Reading an Interface Around One Arginine: A Small Helical Binder Against a Bacterial Response Regulator

Start with an arginine. It sits in a loop of the target, its long side chain carrying a positive charge, with an asparagine beside it and a lysine close by. Around it run greasier stretches, rich in valine, isoleucine and leucine, so a binder here has to satisfy both charge and oil. The target is a DNA-binding response regulator of the LytR/AlgR family, from Runella; proteins of this kind switch bacterial genes on and off. The binder is a 63-residue helical miniprotein that docks through its second and third helices. Every structure and every outcome in this talk was computed; none was measured.

Target sequence: MQTSLRPCSESAIYLNRNKTVIPFDKILRVEGRGNYTAFILRNSIQVLSSKTLSFYEPTLPSHFLKIRKGLIINCTYIVLPKYKRIKQIQMIDGVELEVARRQIFLVNQYLASWQVR
Starting binder sequence: MTVEELRAEFERHVNSPDFAKKMYEYKKKAIELFKKAKTEEELDKVIDIHIEINKKAFEYLNQ

Folding the sequences together gives this model.
């Protein structure tokens, strides 16, 4: 029951004045859309927030990885590619996402050390 | 194909010499099953096998 994190039970994003609660493990990725943030959920629903991506970025756990401006992915849901030099990341929903050129090295280092759960 | 069938196929071949040839197929099938899932229980089952496939693929690519 007790993990090393109590009360780290706050494993969720809160929005709409706390009327909407999205557990982190339900989120595939987080996208900036101008001044809005879209949470793309694993059940295909998208939840929009009027806050910017930069507002949410520091609240996301470490397995959420920024792969380009305006795009943070939940690494739990990546499909590991065939090759070591990762320039595109496929998610379990079939979507392919480009890694920004400036971030290719750091993203590949992160994924090389990433232990899936 | 069902999640149970994918899991059986994966487990049958995971330590065999033909795993590398089948690895891409398993990833495609997991994506297809993810897209079809209608309940959280179905999603959980797909995600569980997806994680196992990724673990083995990761080990293979880092040899």
């Amino acid at each position: 029951m007790q993990t090393s994190l109590r009360p780290c039970s706050e494993s969720a994003i809160y929005l709409n004045r706390n009327k909407t609660v999205i557990p982190f493990d339900k989120i595939l990725r987080v996208e900036g859309r101008g001044n809005y943030t879209a949470f793309i959920l694993r059940n295909s629903i998208q939840v929009l927030s009027s806050k910017t991506l930069s507002f949410y970025e520091p609240t996301l756990p470490s397995h959420f990885l920024k792969i380009r401006k305006g795009l943070i992915i939940n690494c739990t849901y990546i499909v590991l590619p065939k090759y070591k030099r990762i320039k595109q990341i496929q998610m379990i929903d079939g979507v392919e996402l480009e890694v920004a050129r400036r971030q290719i090295f750091l993203v590949n280092q992160y994924l090389a050390s990433w232990q899936v759960r | 194909m069902t999640v149970e069938e994918l899991r059986a196929e994966f487990e049958r071949h995971v330590n065999s010499p033909d795993f590398a040839k089948k690895m891409y197929e398993y990833k495609k099938k997991a994506i297809e099953l993810f897209k079809k899932a209608k309940t959280e229980e179905e999603l959980d089952k797909v995600i569980d096998i997806h994680i196992e496939i990724n673990k083995k693929a990761f080990e293979y690519l880092n040899q």

The arginine is the target's Arg42. The starting binder was the first reference, and each variant was compared with the best design so far.

1. The first variant carried a single mutation, Phe34Leu, in helix 2 of the binder. Phe34 lay against the target's Arg42, Ile92 and Asp93, where the charged loop meets the oily strand. The mutation was predicted to diminish binding severely, and the reference stayed as it was. The model could not settle on a docked arrangement, so there were no new contacts to read. Leucine is also oily, but it is smaller and has no aromatic ring, and that loss is the likely reason.

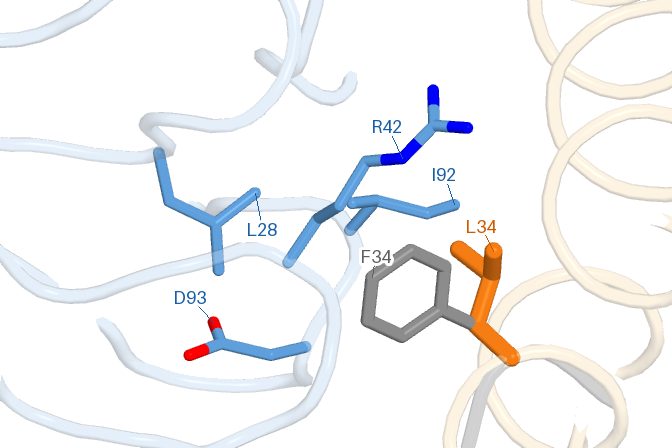
Binder mutation Phe34Leu laid onto the earlier design's pose, with the old side chain in gray, the new one in orange, and target residues Leu28, Arg42, Ile92 and Asp93 in blue. Here and below, any dashes link polar atoms that lie close in one sampled model; the description keeps to bonds found in a majority of the models.

2. Next came three mutations together: Tyr24Trp in helix 2, with Glu40Arg and Leu61His in helix 3. Tyr24 rested on the target's Lys82, Glu40 formed salt bridges with Lys26 and Arg42, and Leu61 covered Leu80 and Lys82. Predicted affinity fell steeply, and the reference was kept. Again no docked arrangement could be trusted. Arg40 would have brought a positive charge toward two target residues that are already positive, which may have contributed, but the three mutations were not separated.

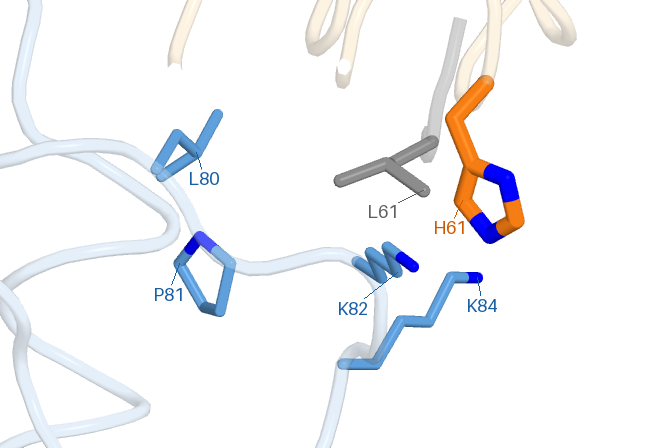
Binder mutation Leu61His laid onto the earlier design's pose, with target residues Leu80, Pro81, Lys82 and Lys84.

3. This variant combined Glu25Gly in helix 2 with Ile47Val and His50Phe in helix 3. Glu25 had no lasting contact with the target. Ile47 touched Arg42 and Tyr77, while His50 hydrogen-bonded to the backbone of Ile78 and leaned on Val79 and Ile92. The modelled interaction got stronger, and this variant became the new reference. Phe50 gave up the hydrogen bond but now met Tyr77, Ile78, Val79 and Ile92; Val47 kept only Tyr77. An oily aromatic ring suits that mostly nonpolar patch, a plausible reason for the gain, though the mutations arrived as a set and none can claim it alone.

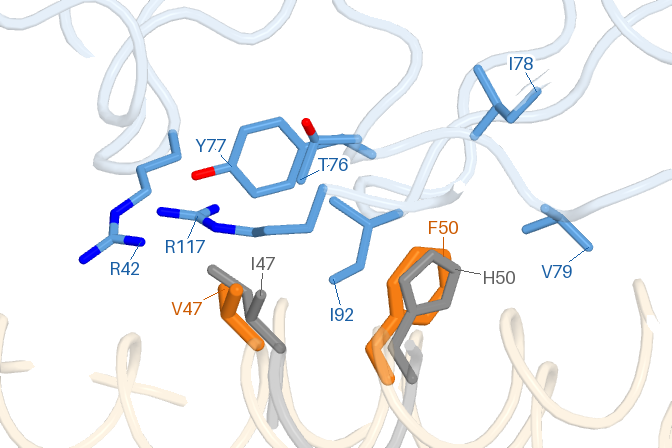
Binder mutations His50Phe and Ile47Val, with target residues Arg42, Thr76, Tyr77, Ile78, Val79, Ile92 and Arg117.

4. Three helix 2 mutations followed: Ala20Gly, Lys28Gln and Ile31Val. Neither Ala20 nor Lys28 had a lasting contact, while Ile31 lay against the target's Gln90, Ile92 and Gly94. The set was predicted to boost binding, and it was carried forward as the reference. Gln28 now hydrogen-bonded to Gln90, and the shorter Val31 kept only Ile92. The new polar pairing may have helped, but nothing here isolates it from the other two changes.

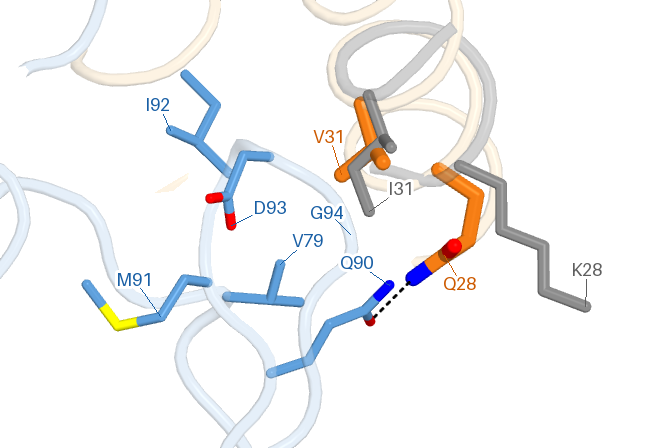
Binder mutations Ile31Val and Lys28Gln, with target residues Val79, Gln90, Met91, Ile92, Asp93 and Gly94.

5. Here the single mutation was Ala57Thr, in helix 3. Ala57 had no lasting contact with the target. Predicted affinity hardly moved, so the reference stayed in place. Thr57 did reach the target's Leu80, and the binder's Asn54 picked up a hydrogen bond to the backbone of that same leucine. The contacts do not explain why these additions brought no clear benefit.

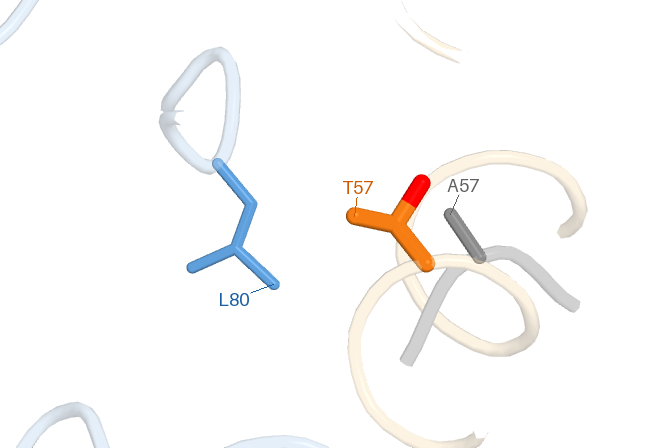
Binder mutation Ala57Thr, with target residue Leu80.

6. Lys35Glu in helix 2 was joined by Leu43Lys and Val47Ala in helix 3. Lys35 only brushed the target's Asp93 and Gly94, Leu43 sat on Asn43, and Val47 touched Arg42 and Tyr77. The trio was expected to hurt binding badly, and the reference was retained. Glu35 found no lasting partner, Lys43 met Asn43 and Ser44, and Ala47 kept Arg42 but lost Tyr77. Nearby, Glu40 lost its salt bridges to Lys26 and Arg42, while the binder's Asp48 formed one with Arg42. Charge is a reasonable suspect, since Lys43 came in close to the positive Arg42, but the blame cannot be divided.

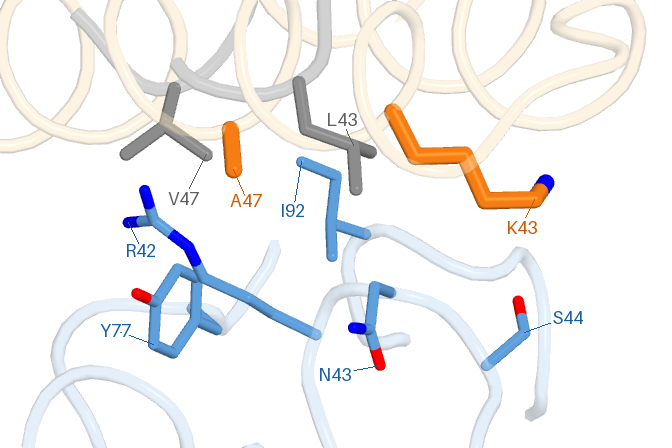
Binder mutations Val47Ala and Leu43Lys, with target residues Arg42, Asn43, Ser44, Tyr77 and Ile92.

7. Now a lone mutation, Lys27Ala, in helix 2. Lys27 lay along the target's Val79 and hydrogen-bonded to the backbone of Leu80. The change was predicted to boost binding, and with only one mutation in play the gain belongs to it. This variant became the reference. Ala27 made just a light touch on Val79, so the interface improved in the prediction while losing contacts. Perhaps a charged chain was a poor match for the oily valine, and a small neutral one cost less.

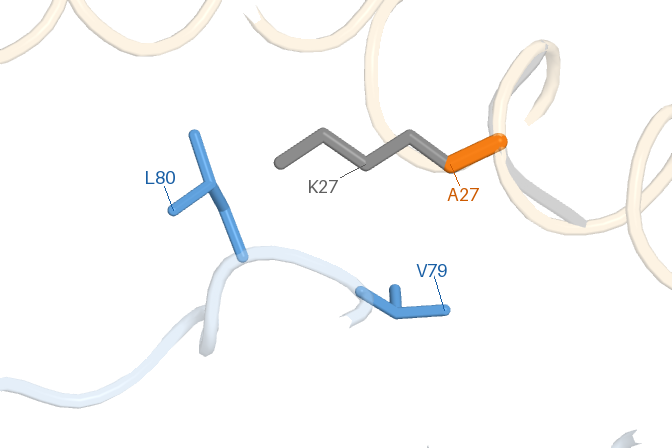
Binder mutation Lys27Ala, with target residues Val79 and Leu80.

8. The same position changed again, this time as Ala27Ser. Ala27 made its light contact with the target's Val79. The modelled interaction was essentially unchanged, and the reference was not replaced. Ser27 grazed both Val79 and Leu80. Met23, Tyr24 and Ala57 of the binder moved onto Leu80, while Lys35 lost Asp93. Serine is nearly as small as alanine and also uncharged, which fits the lack of a clear difference.

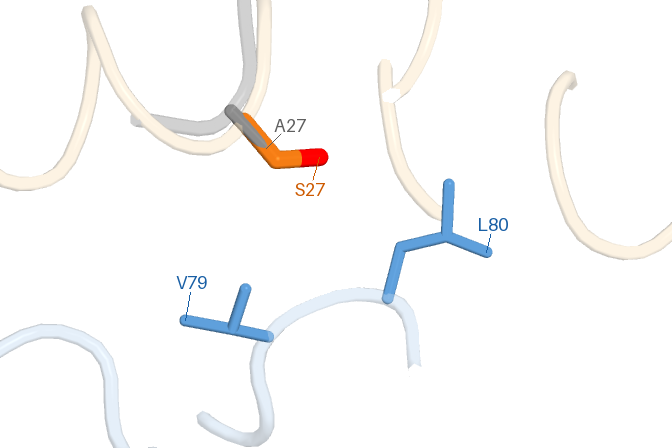
Binder mutation Ala27Ser, with target residues Val79 and Leu80.

9. Glu40Ile, in helix 3, was tested alone. Glu40 held salt bridges with the target's Lys26 and Arg42. Despite that, predicted affinity came out about level, and the reference remained. Ile40 had no lasting contact at all. Met23 and Tyr24 gained Leu80, and Phe58 traded Gln115 for Ile78, while Val47 lost Tyr77. The binder's Asp44 still had its own salt bridge with Arg42, which may have softened the loss.

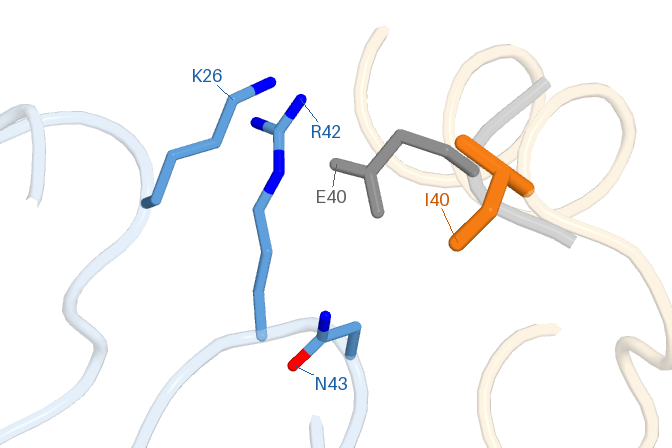
Binder mutation Glu40Ile, with target residues Lys26, Arg42 and Asn43.

10. Leu43Val, also in helix 3, was another single mutation. Leu43 rested on the target's Asn43. The prediction showed no real change in binding, and the reference held. Val43 shifted its contact to Arg42, while Lys35 lost Asp93 and Glu40 lost its salt bridge to Arg42. Valine is a little shorter than leucine but just as nonpolar, so a near-even result is unsurprising.

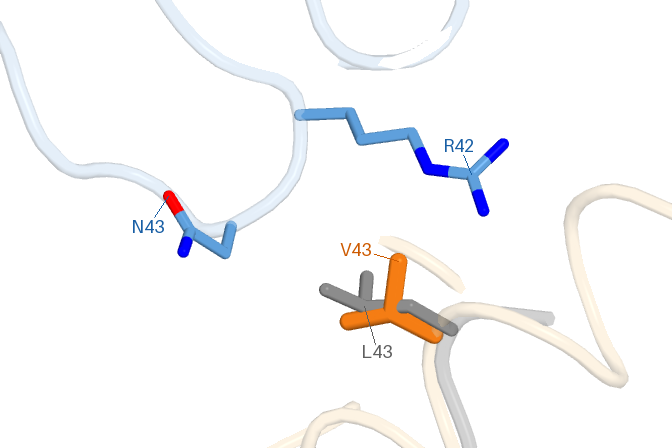
Binder mutation Leu43Val, with target residues Arg42 and Asn43.

11. Three mutations came together here: Gln28Leu and Phe34Gln in helix 2, and Asn54Val in helix 3. Gln28 hydrogen-bonded to the target's Gln90, and Phe34 covered Arg42, Ile92 and Asp93. Asn54 hydrogen-bonded to the backbone of Ile78 and touched Leu80 and Val116. Binding was expected to suffer heavily, and the reference was kept. No docked arrangement was reliable enough to show new contacts. Replacing the aromatic Phe34 with a polar chain is the leading suspect, though this variant alone cannot prove it.

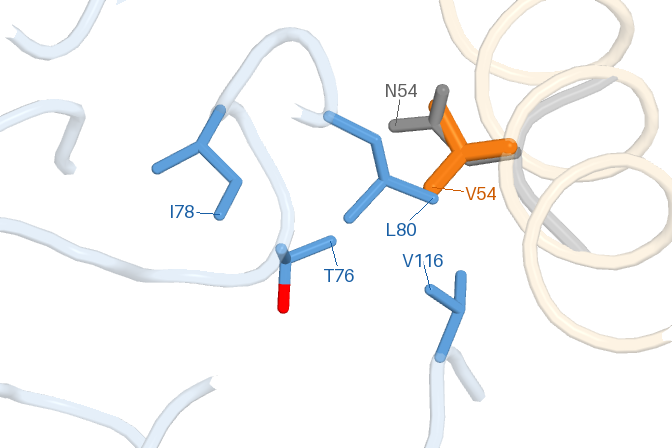
Binder mutation Asn54Val laid onto the earlier design's pose, with target residues Thr76, Ile78, Leu80 and Val116.

12. Asn54Val then appeared by itself. As before, Asn54 hydrogen-bonded to the target's Ile78 backbone and lay near Leu80 and Val116. Predicted affinity neither rose nor fell appreciably, and the reference carried on. Val54 only skimmed Ile78, Leu80 and Val116, while Tyr24 and Ala57 gained Leu80 and Phe58 lost Gln115. Valine cannot make the side-chain hydrogen bond, but its oily surface suits these neighbors, which may balance the account. On its own, then, this mutation does not explain the previous variant's collapse.

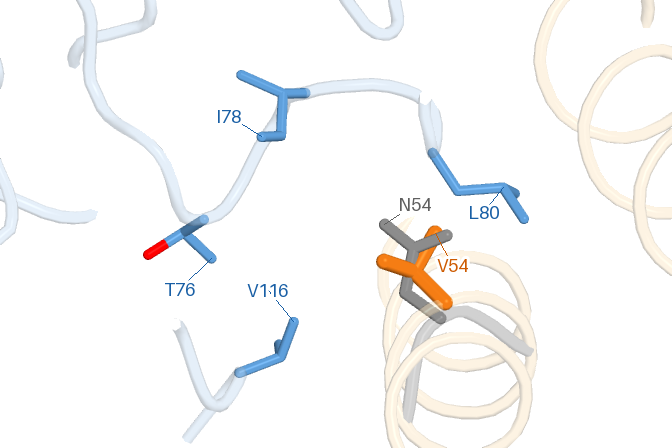
Binder mutation Asn54Val, with target residues Thr76, Ile78, Leu80 and Val116.

13. The next set was Phe34Met in helix 2, with Leu43Pro and Phe50Val in helix 3. Phe34 touched the target's Arg42, Ile92 and Asp93, Leu43 touched Asn43, and Phe50 covered Tyr77, Ile78, Val79 and Ile92. The combination was predicted to weaken binding drastically, leaving the reference unchanged. Once more, no placement could be trusted. Proline usually disrupts a helix, so Leu43Pro may have damaged the binder's own shape, but two aromatic rings were lost at the same time.

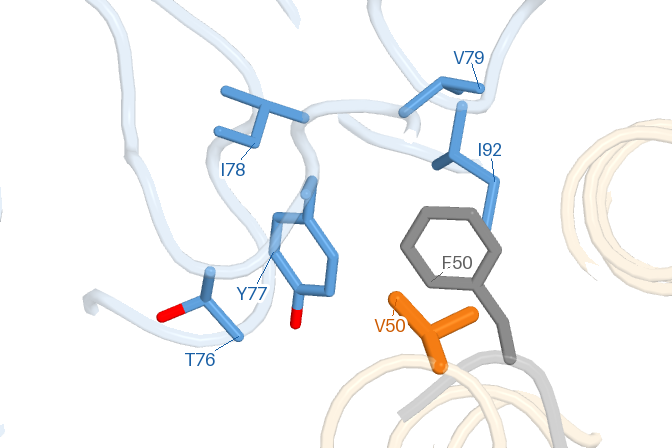
Binder mutation Phe50Val, with target residues Thr76, Tyr77, Ile78, Val79 and Ile92.

14. Phe34Glu in helix 2 arrived with Phe50Tyr and Ala57Arg in helix 3. Phe34 and Phe50 held the same target contacts just described, and Ala57 made a faint touch on Leu80. The modelled interaction became far weaker, and the reference stood. The new side chains had no dependable position. Glu34 would have put a negative charge near the target's Asp93 and the oily Ile92, a likely problem, but the effects of Tyr50 and Arg57 remain unknown.

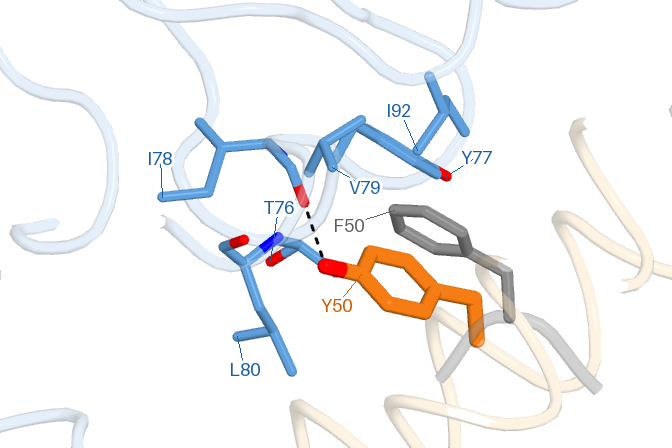
Binder mutation Phe50Tyr, with target residues Thr76, Tyr77, Ile78, Val79, Leu80 and Ile92.

15. This variant joined Ala27Arg and Val31Ile in helix 2 with Glu40Ala in helix 3. Ala27 lightly touched the target's Val79, Val31 lay on Ile92, and Glu40 bridged to Lys26 and Arg42. Predicted affinity fell sharply, so the reference was retained. Yet contacts were plentiful: Arg27 met Val79 and hydrogen-bonded to the Leu80 backbone, Ile31 reached Gln90, Ile92 and Gly94, and Ile51 gained Val116. Ala40 touched nothing lasting, and Lys35 lost Asp93. Arg27 restored a long, charged chain where removing one had helped, which may be part of the answer.

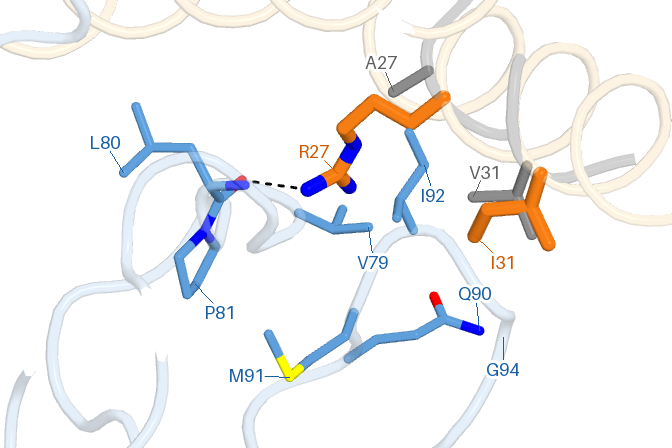
Binder mutations Val31Ile and Ala27Arg, with target residues Val79, Leu80, Pro81, Gln90, Met91, Ile92 and Gly94.

16. Gln28Glu in helix 2 was combined with Ile51Leu and Asn62Gly in helix 3. Gln28 hydrogen-bonded to the target's Gln90, Ile51 sat on Thr76, and Asn62 grazed Ala112. The prediction was close to a tie, and the reference was not displaced. Glu28 swapped its old partner for a salt bridge with Lys82, Leu51 only skimmed Thr76, and Gly62 grazed Gln115. Met23, Tyr24 and Ala57 gained Leu80, while Phe50 lost Ile78. One polar pairing replaced another, which may be why little changed overall.

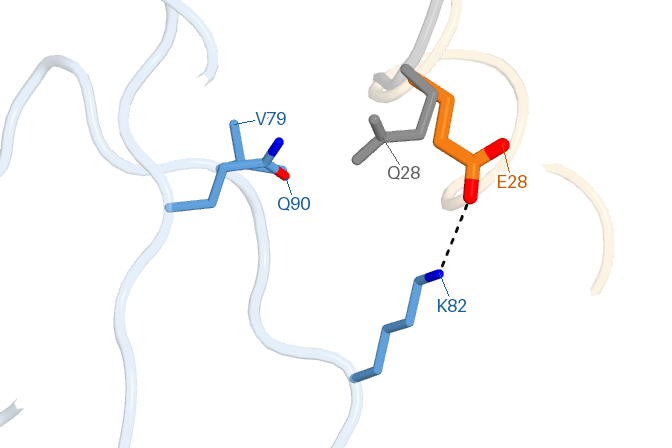
Binder mutation Gln28Glu, with target residues Val79, Lys82 and Gln90.

The best design overall was therefore the variant that introduced Lys27Ala, which also carried Ala20Gly, Glu25Gly, Lys28Gln, Ile31Val, Ile47Val and His50Phe. It was predicted to bind far better than the starting binder.

Final binder sequence: MTVEELRAEFERHVNSPDFGKKMYGYAQKAVELFKKAKTEEELDKVVDIFIEINKKAFEYLNQ

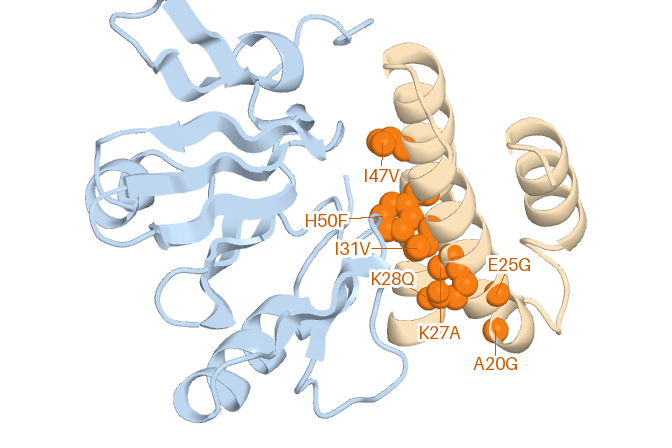
The whole final complex, with the target in pale blue, the binder in pale orange, and the side chains that differ from the start as orange spheres.

So what does this target want from a binder? The predictions favor phenylalanine at position 34, against Arg42, Ile92 and Asp93. Leucine alone was costly there, and glutamine, methionine and glutamate all appeared in sets that failed badly. At position 50, an aromatic, oily side chain suits the patch formed by Tyr77, Ile78, Val79 and Ile92, though its share of the gain was never isolated.

Position 27, beside Val79, favors something small and uncharged: alanine beat lysine outright, and serine did about as well as alanine. At 28, a polar chain that can pair with Gln90 or Lys82 looks suitable, and at 31 a modest nonpolar one facing Ile92, both with the doubt that comes from grouped mutations.

Near Arg42 and Lys26, acids at 40 and 44 make sensible partners. Glu40 proved dispensable when replaced by isoleucine, and Asp44 was never tested. Position 43 tolerates leucine or valine, and 54 tolerates asparagine or valine.

What to avoid is added positive charge near Arg42, proline within helix 3, and long charged chains at 27. The first two rest only on grouped mutations. Above all, more contacts did not reliably mean stronger predicted binding; how well each side chain matched its neighbors seemed to matter more.